# Shaping a minibinder against a Marinobacter BON domain-containing protein

Target, a BON domain-containing protein from Marinobacter (possibly one domain of it): MNADSRYLVLWLMLTSGCAGFDGSVMARQDTAEAVRLKAVLLETEDLAGSAINITIDESEILLEGFVETATQRQRAEELVRENSSVDDVSNRIVVK

Starting minibinder, 88 residues: SVQAELMREMERTGKLMFKNAERKHPDLMENFKRQVQAAESEGELEAIEEEFMRAMHARGDANNLEDPTDRGTLFFAFDAMLEKYKYQ

Predicted starting complex, target first:
Amino acid sequence: MNADSRYLVLWLMLTSGCAGFDGSVMARQDTAEAVRLKAVLLETEDLAGSAINITIDESEILLEGFVETATQRQRAEELVRENSSVDDVSNRIVVK
Amino acid sequence: SVQAELMREMERTGKLMFKNAERKHPDLMENFKRQVQAAESEGELEAIEEEFMRAMHARGDANNLEDPTDRGTLFFAFDAMLEKYKYQ
Repeated sequence: MNADSRYLVLWLMLTSGCAGFDGSVMARQDTAEAVRLKAVLLETEDLAGSAINITIDESEILLEGFVETATQRQRAEELVRENSSVDDVSNRIVVK
Repeated sequence: SVQAELMREMERTGKLMFKNAERKHPDLMENFKRQVQAAESEGELEAIEEEFMRAMHARGDANNLEDPTDRGTLFFAFDAMLEKYKYQ
């Protein structure tokens, strides 16, 4: 498999806007920030195996998914608040 | 550019996903290691990649395989696996 061809296909999919992305610059910036925050959570050993999804809409961060403990749920929110300038965080993470 | 930044963040996150999967699920990753090392064609690698993405989804590492962001991060996770196990 050619890594350059796979990269190009992925890049083209992300530029289409119809592949699940809003075509606006602000929506793409929000998506990049959500991916960056996901990496912050993955770097945290307490959360590394947790299925947490982050969605950002200009002024609000939405946390969804599943963790094993209430401490993990709170830790995910704390990390997101510490690592983002957006103050409005909705924590919909479910403790299994 | 914003697009280039998104690709860079997905690459960083994908590498972390692969590293975490190796630590948390070593038996599963050993199975994928053997599959990628044995693969002889692009078609075989594409099939293994799809299986890898489904396995990561089943473990909760990706919430929606139809979302290009989730597939993009998993693309880079699989790329990290290939770099370590096949093209090293």

The site is mostly helical. Binder helix 1 lies across nonpolar target residues, including Leu10, Trp11, Leu14, Val35 and Leu42. Helices 3 and 4 meet the target around Arg6, and a loop reaches its strand residue Asn53.

Nothing here is measured: all structures and effects on binding are a model's predictions. Each round mutates the template, the best binder so far.

## Helix 1 and the neighboring helices

Q: In round 1, what comes of Asn20Ile/Thr69Trp?

A: The pair is predicted to be very harmful. In the template, Asn20 hydrogen-bonds to the backbone of target Leu42, and Thr69 rests on target Thr31. Isoleucine's side chain cannot form that bond and tryptophan is much bulkier, but the variant has no reliable pose, and neither mutation can be blamed alone.

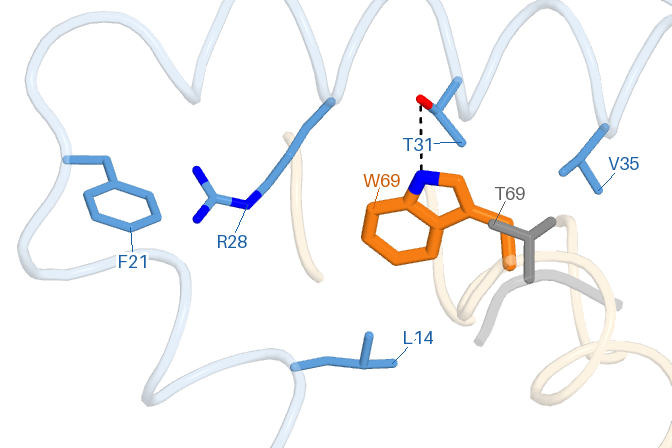
Thr69Trp near target Leu14, Phe21, Arg28, Thr31 and Val35, with the old side chain gray, the new orange and target residues blue. These views use one predicted model apiece and draw its polar contacts as dashes; the text counts only contacts that most of the models share.

Q: How does Leu16Phe fare in round 2?

A: It ranks far lower. Leu16 fits against target Ala39, Leu42 and Glu43. The model cannot place the variant with confidence, perhaps because a rigid ring is too large here.

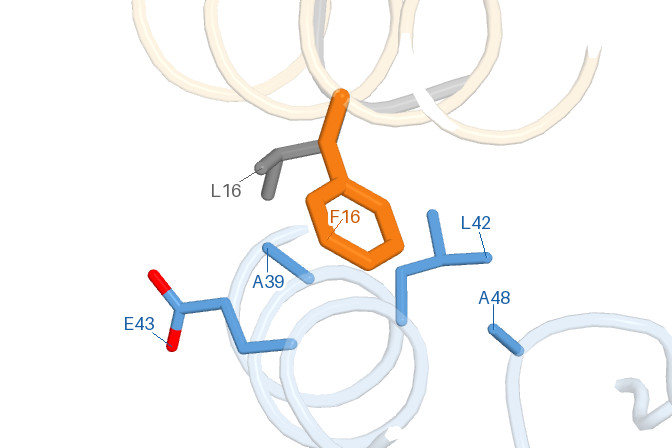
Leu16Phe laid onto the template's pose, beside target Ala39, Leu42, Glu43 and Ala48.

Q: What does Glu9Tyr do in round 3?

A: It is computed to be strongly unfavorable. Glu9 lies against target Val35 and Arg36, where a flexible acid may suit the nearby positive charge. Tyrosine's contacts remain uncertain.

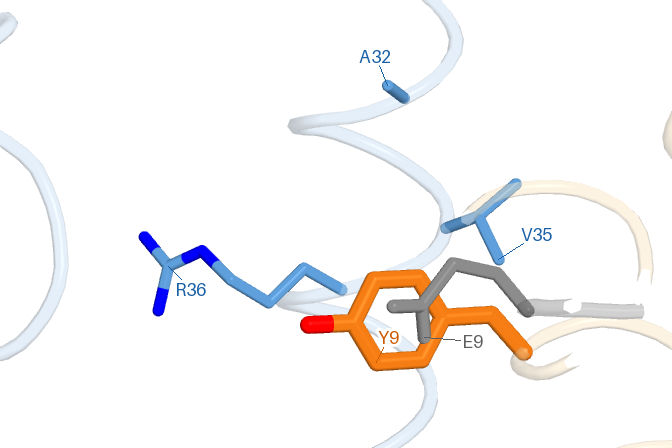
Glu9Tyr with target Ala32, Val35 and Arg36.

Q: Round 4 tries Asn20Glu. What follows?

A: The variant ranks lower and lacks a dependable pose. Like isoleucine, glutamate has no side-chain hydrogen-bond donor, so it may forfeit the bond to the backbone of target Leu42.

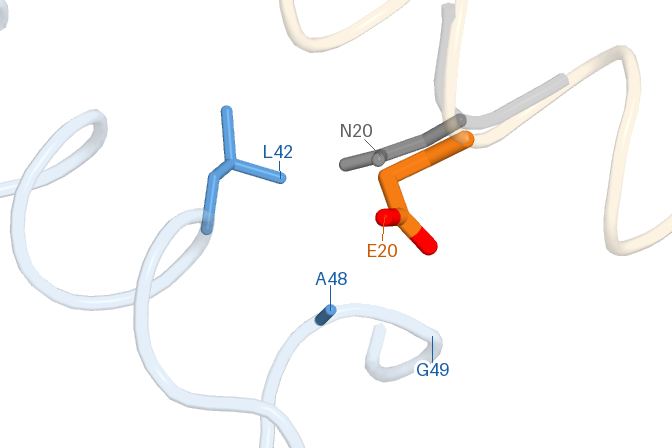
Asn20Glu with target Leu42, Ala48 and Gly49.

Q: What is the effect of Leu45Met/Asp79Thr in round 5?

A: The pair is predicted to be tolerated, and the template stays. Leu45's contact with target Met1 and Asp79's salt bridge to target Arg6 both disappear, as does some helix 1 packing against target Leu10 and Leu14. These losses do not explain the level ranking.

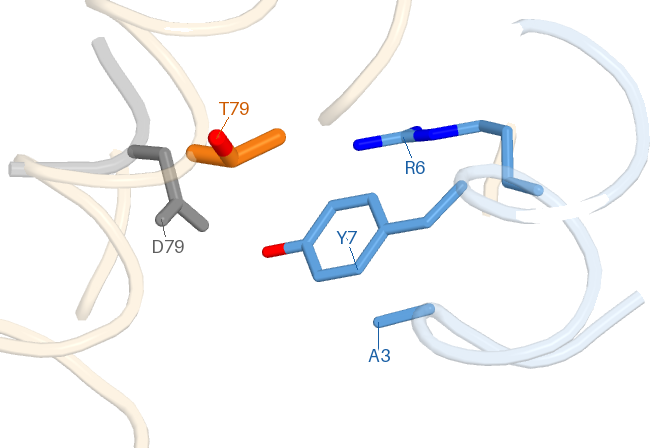
Asp79Thr with target Ala3, Arg6 and Tyr7.

## The strand contact and the target's N-terminal region

Q: Where does Asn63Thr rank in round 6?

A: About level with the template, so it is not kept. Threonine, also small and polar, preserves this loop's hydrogen bond and packing with target Asn53. Elsewhere, binder Met10 and Leu45 lose touch with target Leu10 and Met1, respectively.

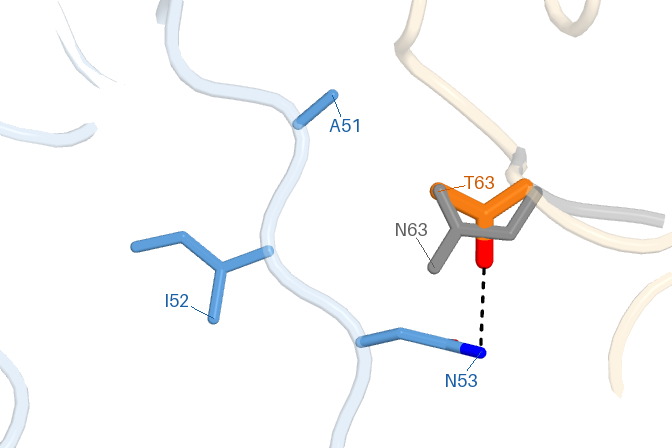
Asn63Thr with target Ala51, Ile52 and Asn53.

Q: What about Gln3Phe in round 7?

A: It is predicted to be damaging. Gln3, early in helix 1, nestles among target Trp11, Leu14 and Thr15. No trustworthy pose emerges with phenylalanine, which suggests that the spot prefers a flexible polar chain.

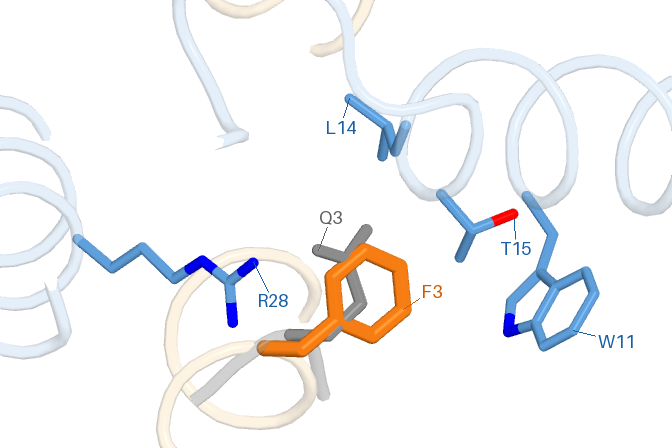
Gln3Phe with target Trp11, Leu14, Thr15 and Arg28.

Q: How does Phe75Met fare in round 8?

A: It ranks higher and joins the template. On helix 4, Phe75 touches target Arg6, Tyr7 and Leu10, while methionine keeps only Arg6 and Tyr7. Binder Pro68 gains contact with target Met13, and binder Gln3 loses target Leu14. A more pliable side chain may let helix 4 settle better.

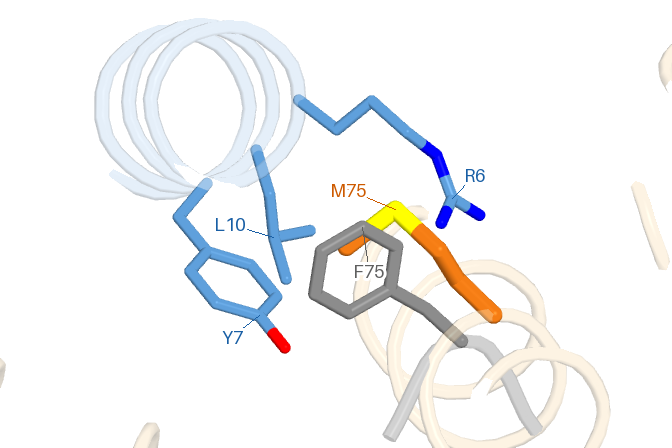
Phe75Met with target Arg6, Tyr7 and Leu10.

## Along helix 1 and around the rim

Q: What does Thr13Lys do in round 9?

A: The ranking hardly moves, and the template stays. Thr13 hydrogen-bonds to the backbone of target Val35 and touches target Lys38. The new lysine finds no lasting partner and the binder sits differently, so a similar rank need not mean a similar interface.

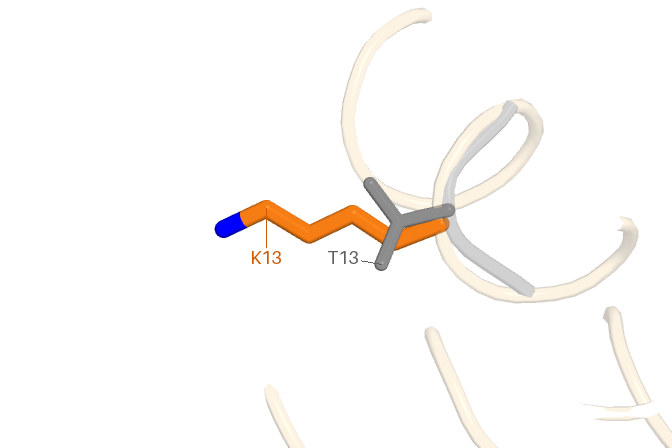
Thr13Lys, with the old binder laid onto the new pose and no target residue close enough to draw.

Q: Round 10 tries Ser1Asn/Glu42His. What follows?

A: The pair is predicted to be harmless but is not adopted. Position 1 only grazes target Trp11 with either residue. Glu42 brushes target Met1 and Asn2, and histidine only Met1, so little seems to be at stake.

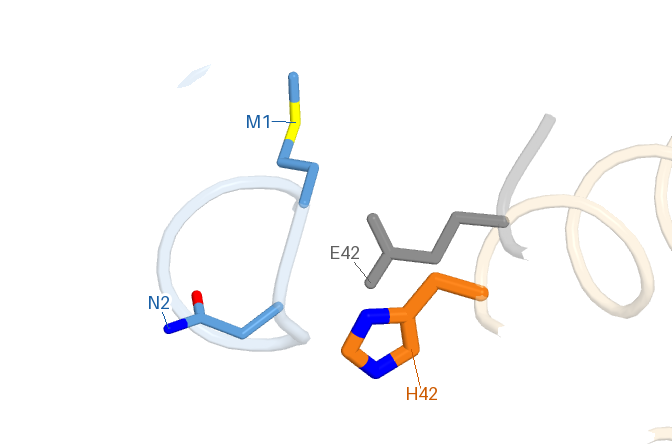
Glu42His with target Met1 and Asn2.

Q: In round 11, what comes of Lys24Phe?

A: It is computed to be strongly favorable and is carried forward. Lys24, late in helix 1, touches target Gly49, whereas phenylalanine covers both Ala48 and Gly49. Such small residues plausibly leave a flat surface for a ring. Binder Arg23 also gains a salt bridge to target Glu45, and binder Asp61 a backbone hydrogen bond to target Lys38.

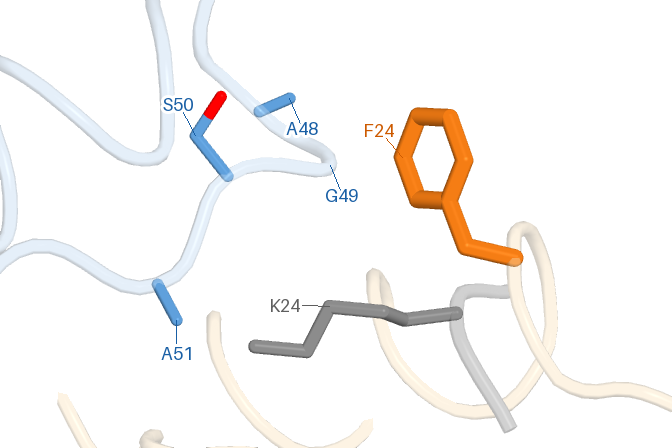
Lys24Phe with target Ala48, Gly49, Ser50 and Ala51.

## Around target Trp11 and Asn53

Q: What is the effect of Ser1Phe in round 12?

A: This variant ranks lower. Neither residue holds a steady contact with the target. Binder Met75 loses target Leu10, which it touches in the current template, but that distant change offers no clear explanation.

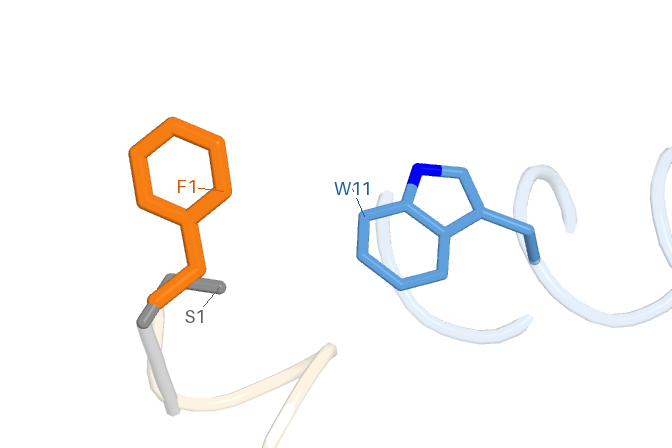
Ser1Phe with target Trp11.

Q: Where does Gln3Thr/Thr69Phe rank in round 13?

A: Far lower. Thr3 keeps the packing against target Trp11, Leu14 and Thr15 but lacks the hydrogen bond that Gln3 now makes to the Trp11 backbone. Phe69 retains target Thr31 and adds Leu14 and Phe21, while binder Met75 loses target Leu10. Added contacts do not ensure a better design, and the mutations' effects cannot be separated.

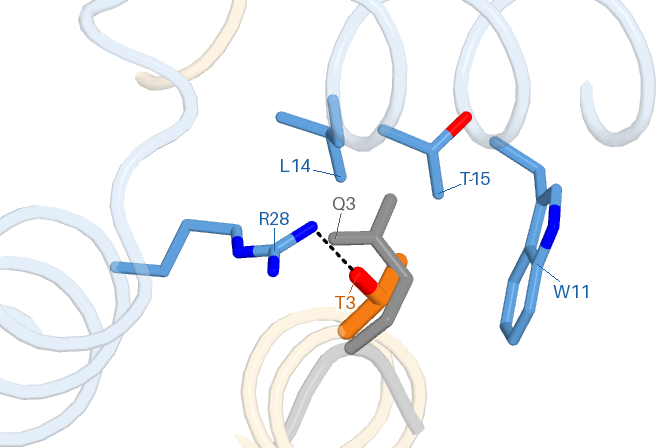
Gln3Thr with target Trp11, Leu14, Thr15 and Arg28.

Q: What about Gln3Glu in round 14?

A: It is computed to be neutral and is not kept. Glutamate still touches target Trp11 and Thr15, but trades the backbone hydrogen bond and Leu14 contact for packing and a salt bridge with target Arg28. The exchange may roughly balance. Binder Met75 again loses target Leu10.

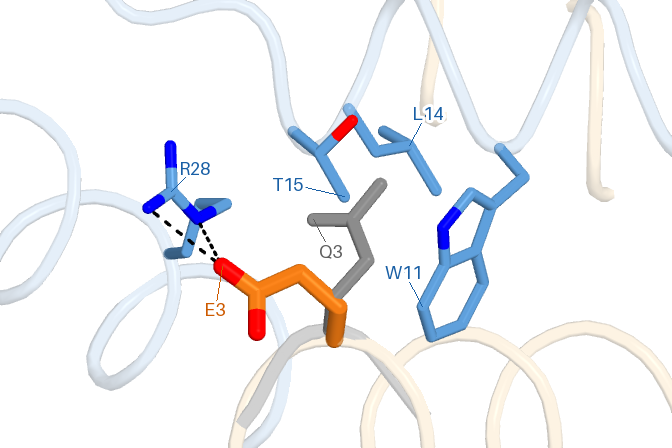
Gln3Glu with target Trp11, Leu14, Thr15 and Arg28.

Q: How does Ala4Val fare in round 15?

A: It is predicted to be tolerated, leaving the template unchanged. Valine reaches target Trp11, which alanine does not steadily touch, but the extra nonpolar contact brings no evident gain.

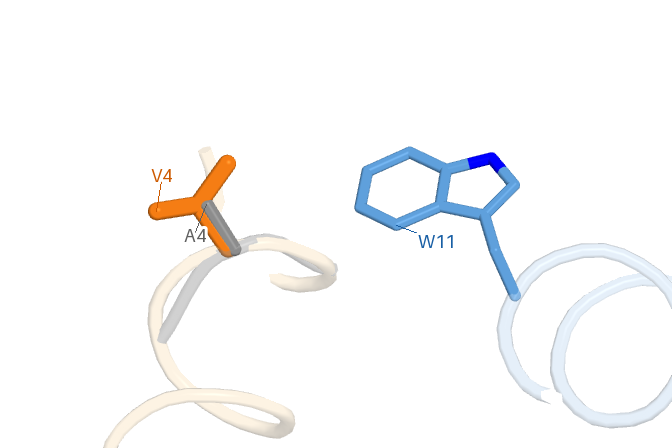
Ala4Val with target Trp11.

Q: What does Asn63Phe do in round 16?

A: It ranks about the same and is set aside. The ring lies against target Asn53 and Glu64, but the hydrogen bonds to Asn53 from binder Asn63 and the Gly60 backbone are gone. New packing may offset them.

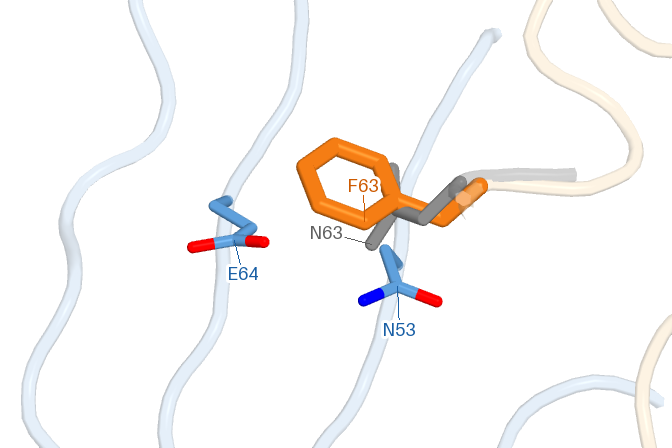
Asn63Phe with target Asn53 and Glu64.

Q: Round 17 tries Gln3Glu/Asn63Lys. What follows?

A: The pair is predicted to be advantageous, and both mutations enter the template. Glu3 again forms a salt bridge with target Arg28. Lys63 gives up the hydrogen bond to target Asn53 but stays against it and pairs with target Glu64. Since Gln3Glu alone is neutral on the same template, lysine appears to make the difference, though it may need Glu3 alongside.

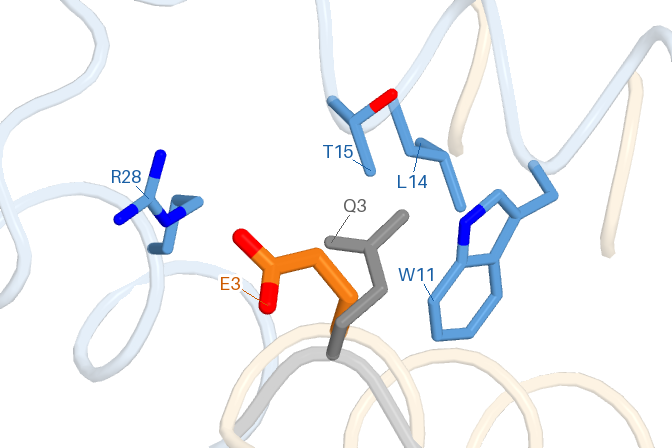
Gln3Glu in the paired variant, with target Trp11, Leu14, Thr15 and Arg28.

## The nonpolar face of helix 1

Q: In round 18, what comes of Leu6Asn?

A: It is computed to be unfavorable. Leu6 sits among target Leu14, Thr31 and Ala32. Asparagine keeps only the Ala32 packing and hydrogen-bonds to the backbones of target Arg28 and Ala32, which apparently does not repay the lost nonpolar contact.

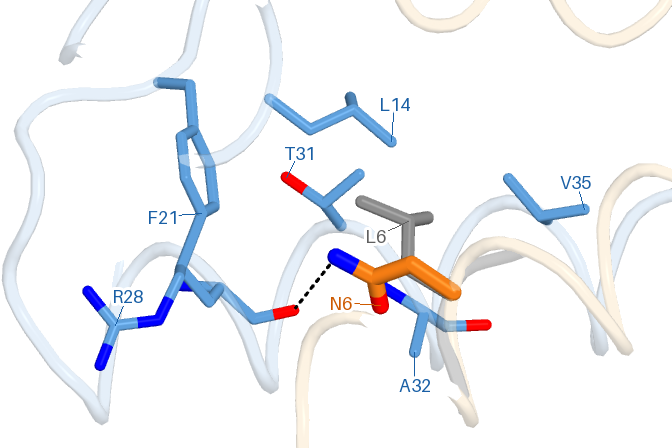
Leu6Asn with target Leu14, Phe21, Arg28, Thr31, Ala32 and Val35.

Q: Where does Leu16Tyr rank in round 19?

A: Lower than the template. Tyrosine retains leucine's contacts with target Leu42 and Glu43 but loses Ala39. As with phenylalanine, a ring seems to fit less well than a branched aliphatic chain.

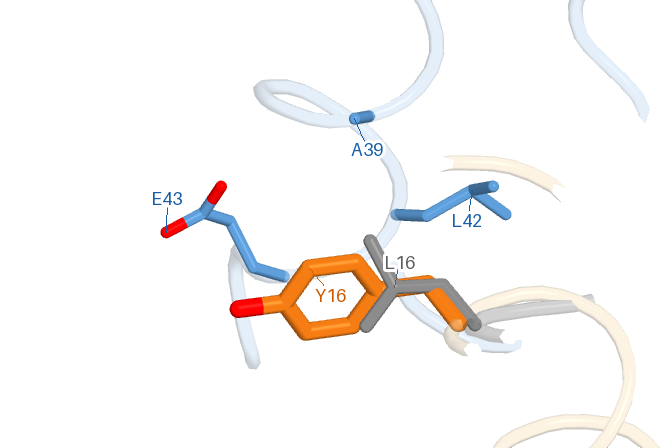
Leu16Tyr with target Ala39, Leu42 and Glu43.

## The whole interface

The best design comes from round 17, carries Gln3Glu/Lys24Phe/Asn63Lys/Phe75Met, and ranks far higher than the start, with a confidently predicted interface.

Its sequence: SVEAELMREMERTGKLMFKNAERFHPDLMENFKRQVQAAESEGELEAIEEEFMRAMHARGDAKNLEDPTDRGTLMFAFDAMLEKYKYQ

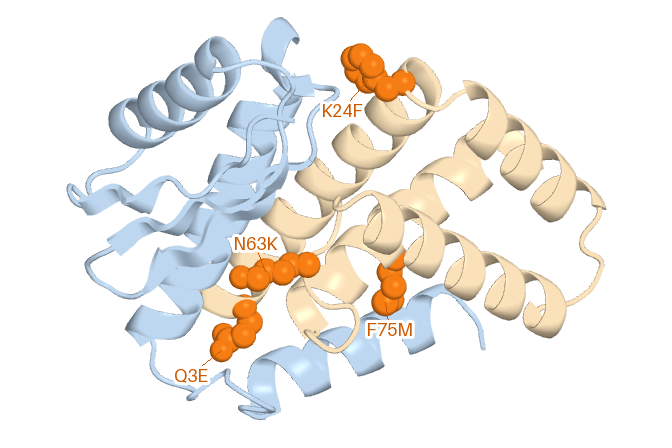
The final complex, with the target pale blue, the binder pale orange and side chains that differ from the start as orange spheres.

The predictions favor an interface carried by binder helix 1, with nonpolar Leu6, Met7, Met10 and Leu16 against the target's helices. They also favor keeping Glu9 and a hydrogen-bond donor at position 20, with phenylalanine at 24 over target Ala48 and Gly49. On helix 4, flexible methionine at 75 is preferred to phenylalanine. At the edges, complementary charges are favored in combination: Glu3 facing target Arg28, and Lys63 facing target Glu64.

The predictions argue against aromatic rings at binder positions 1, 3, 9 and 16, asparagine at 6 and glutamate at 20. Large rings at 69 are also suspect, although they appear only in paired mutations.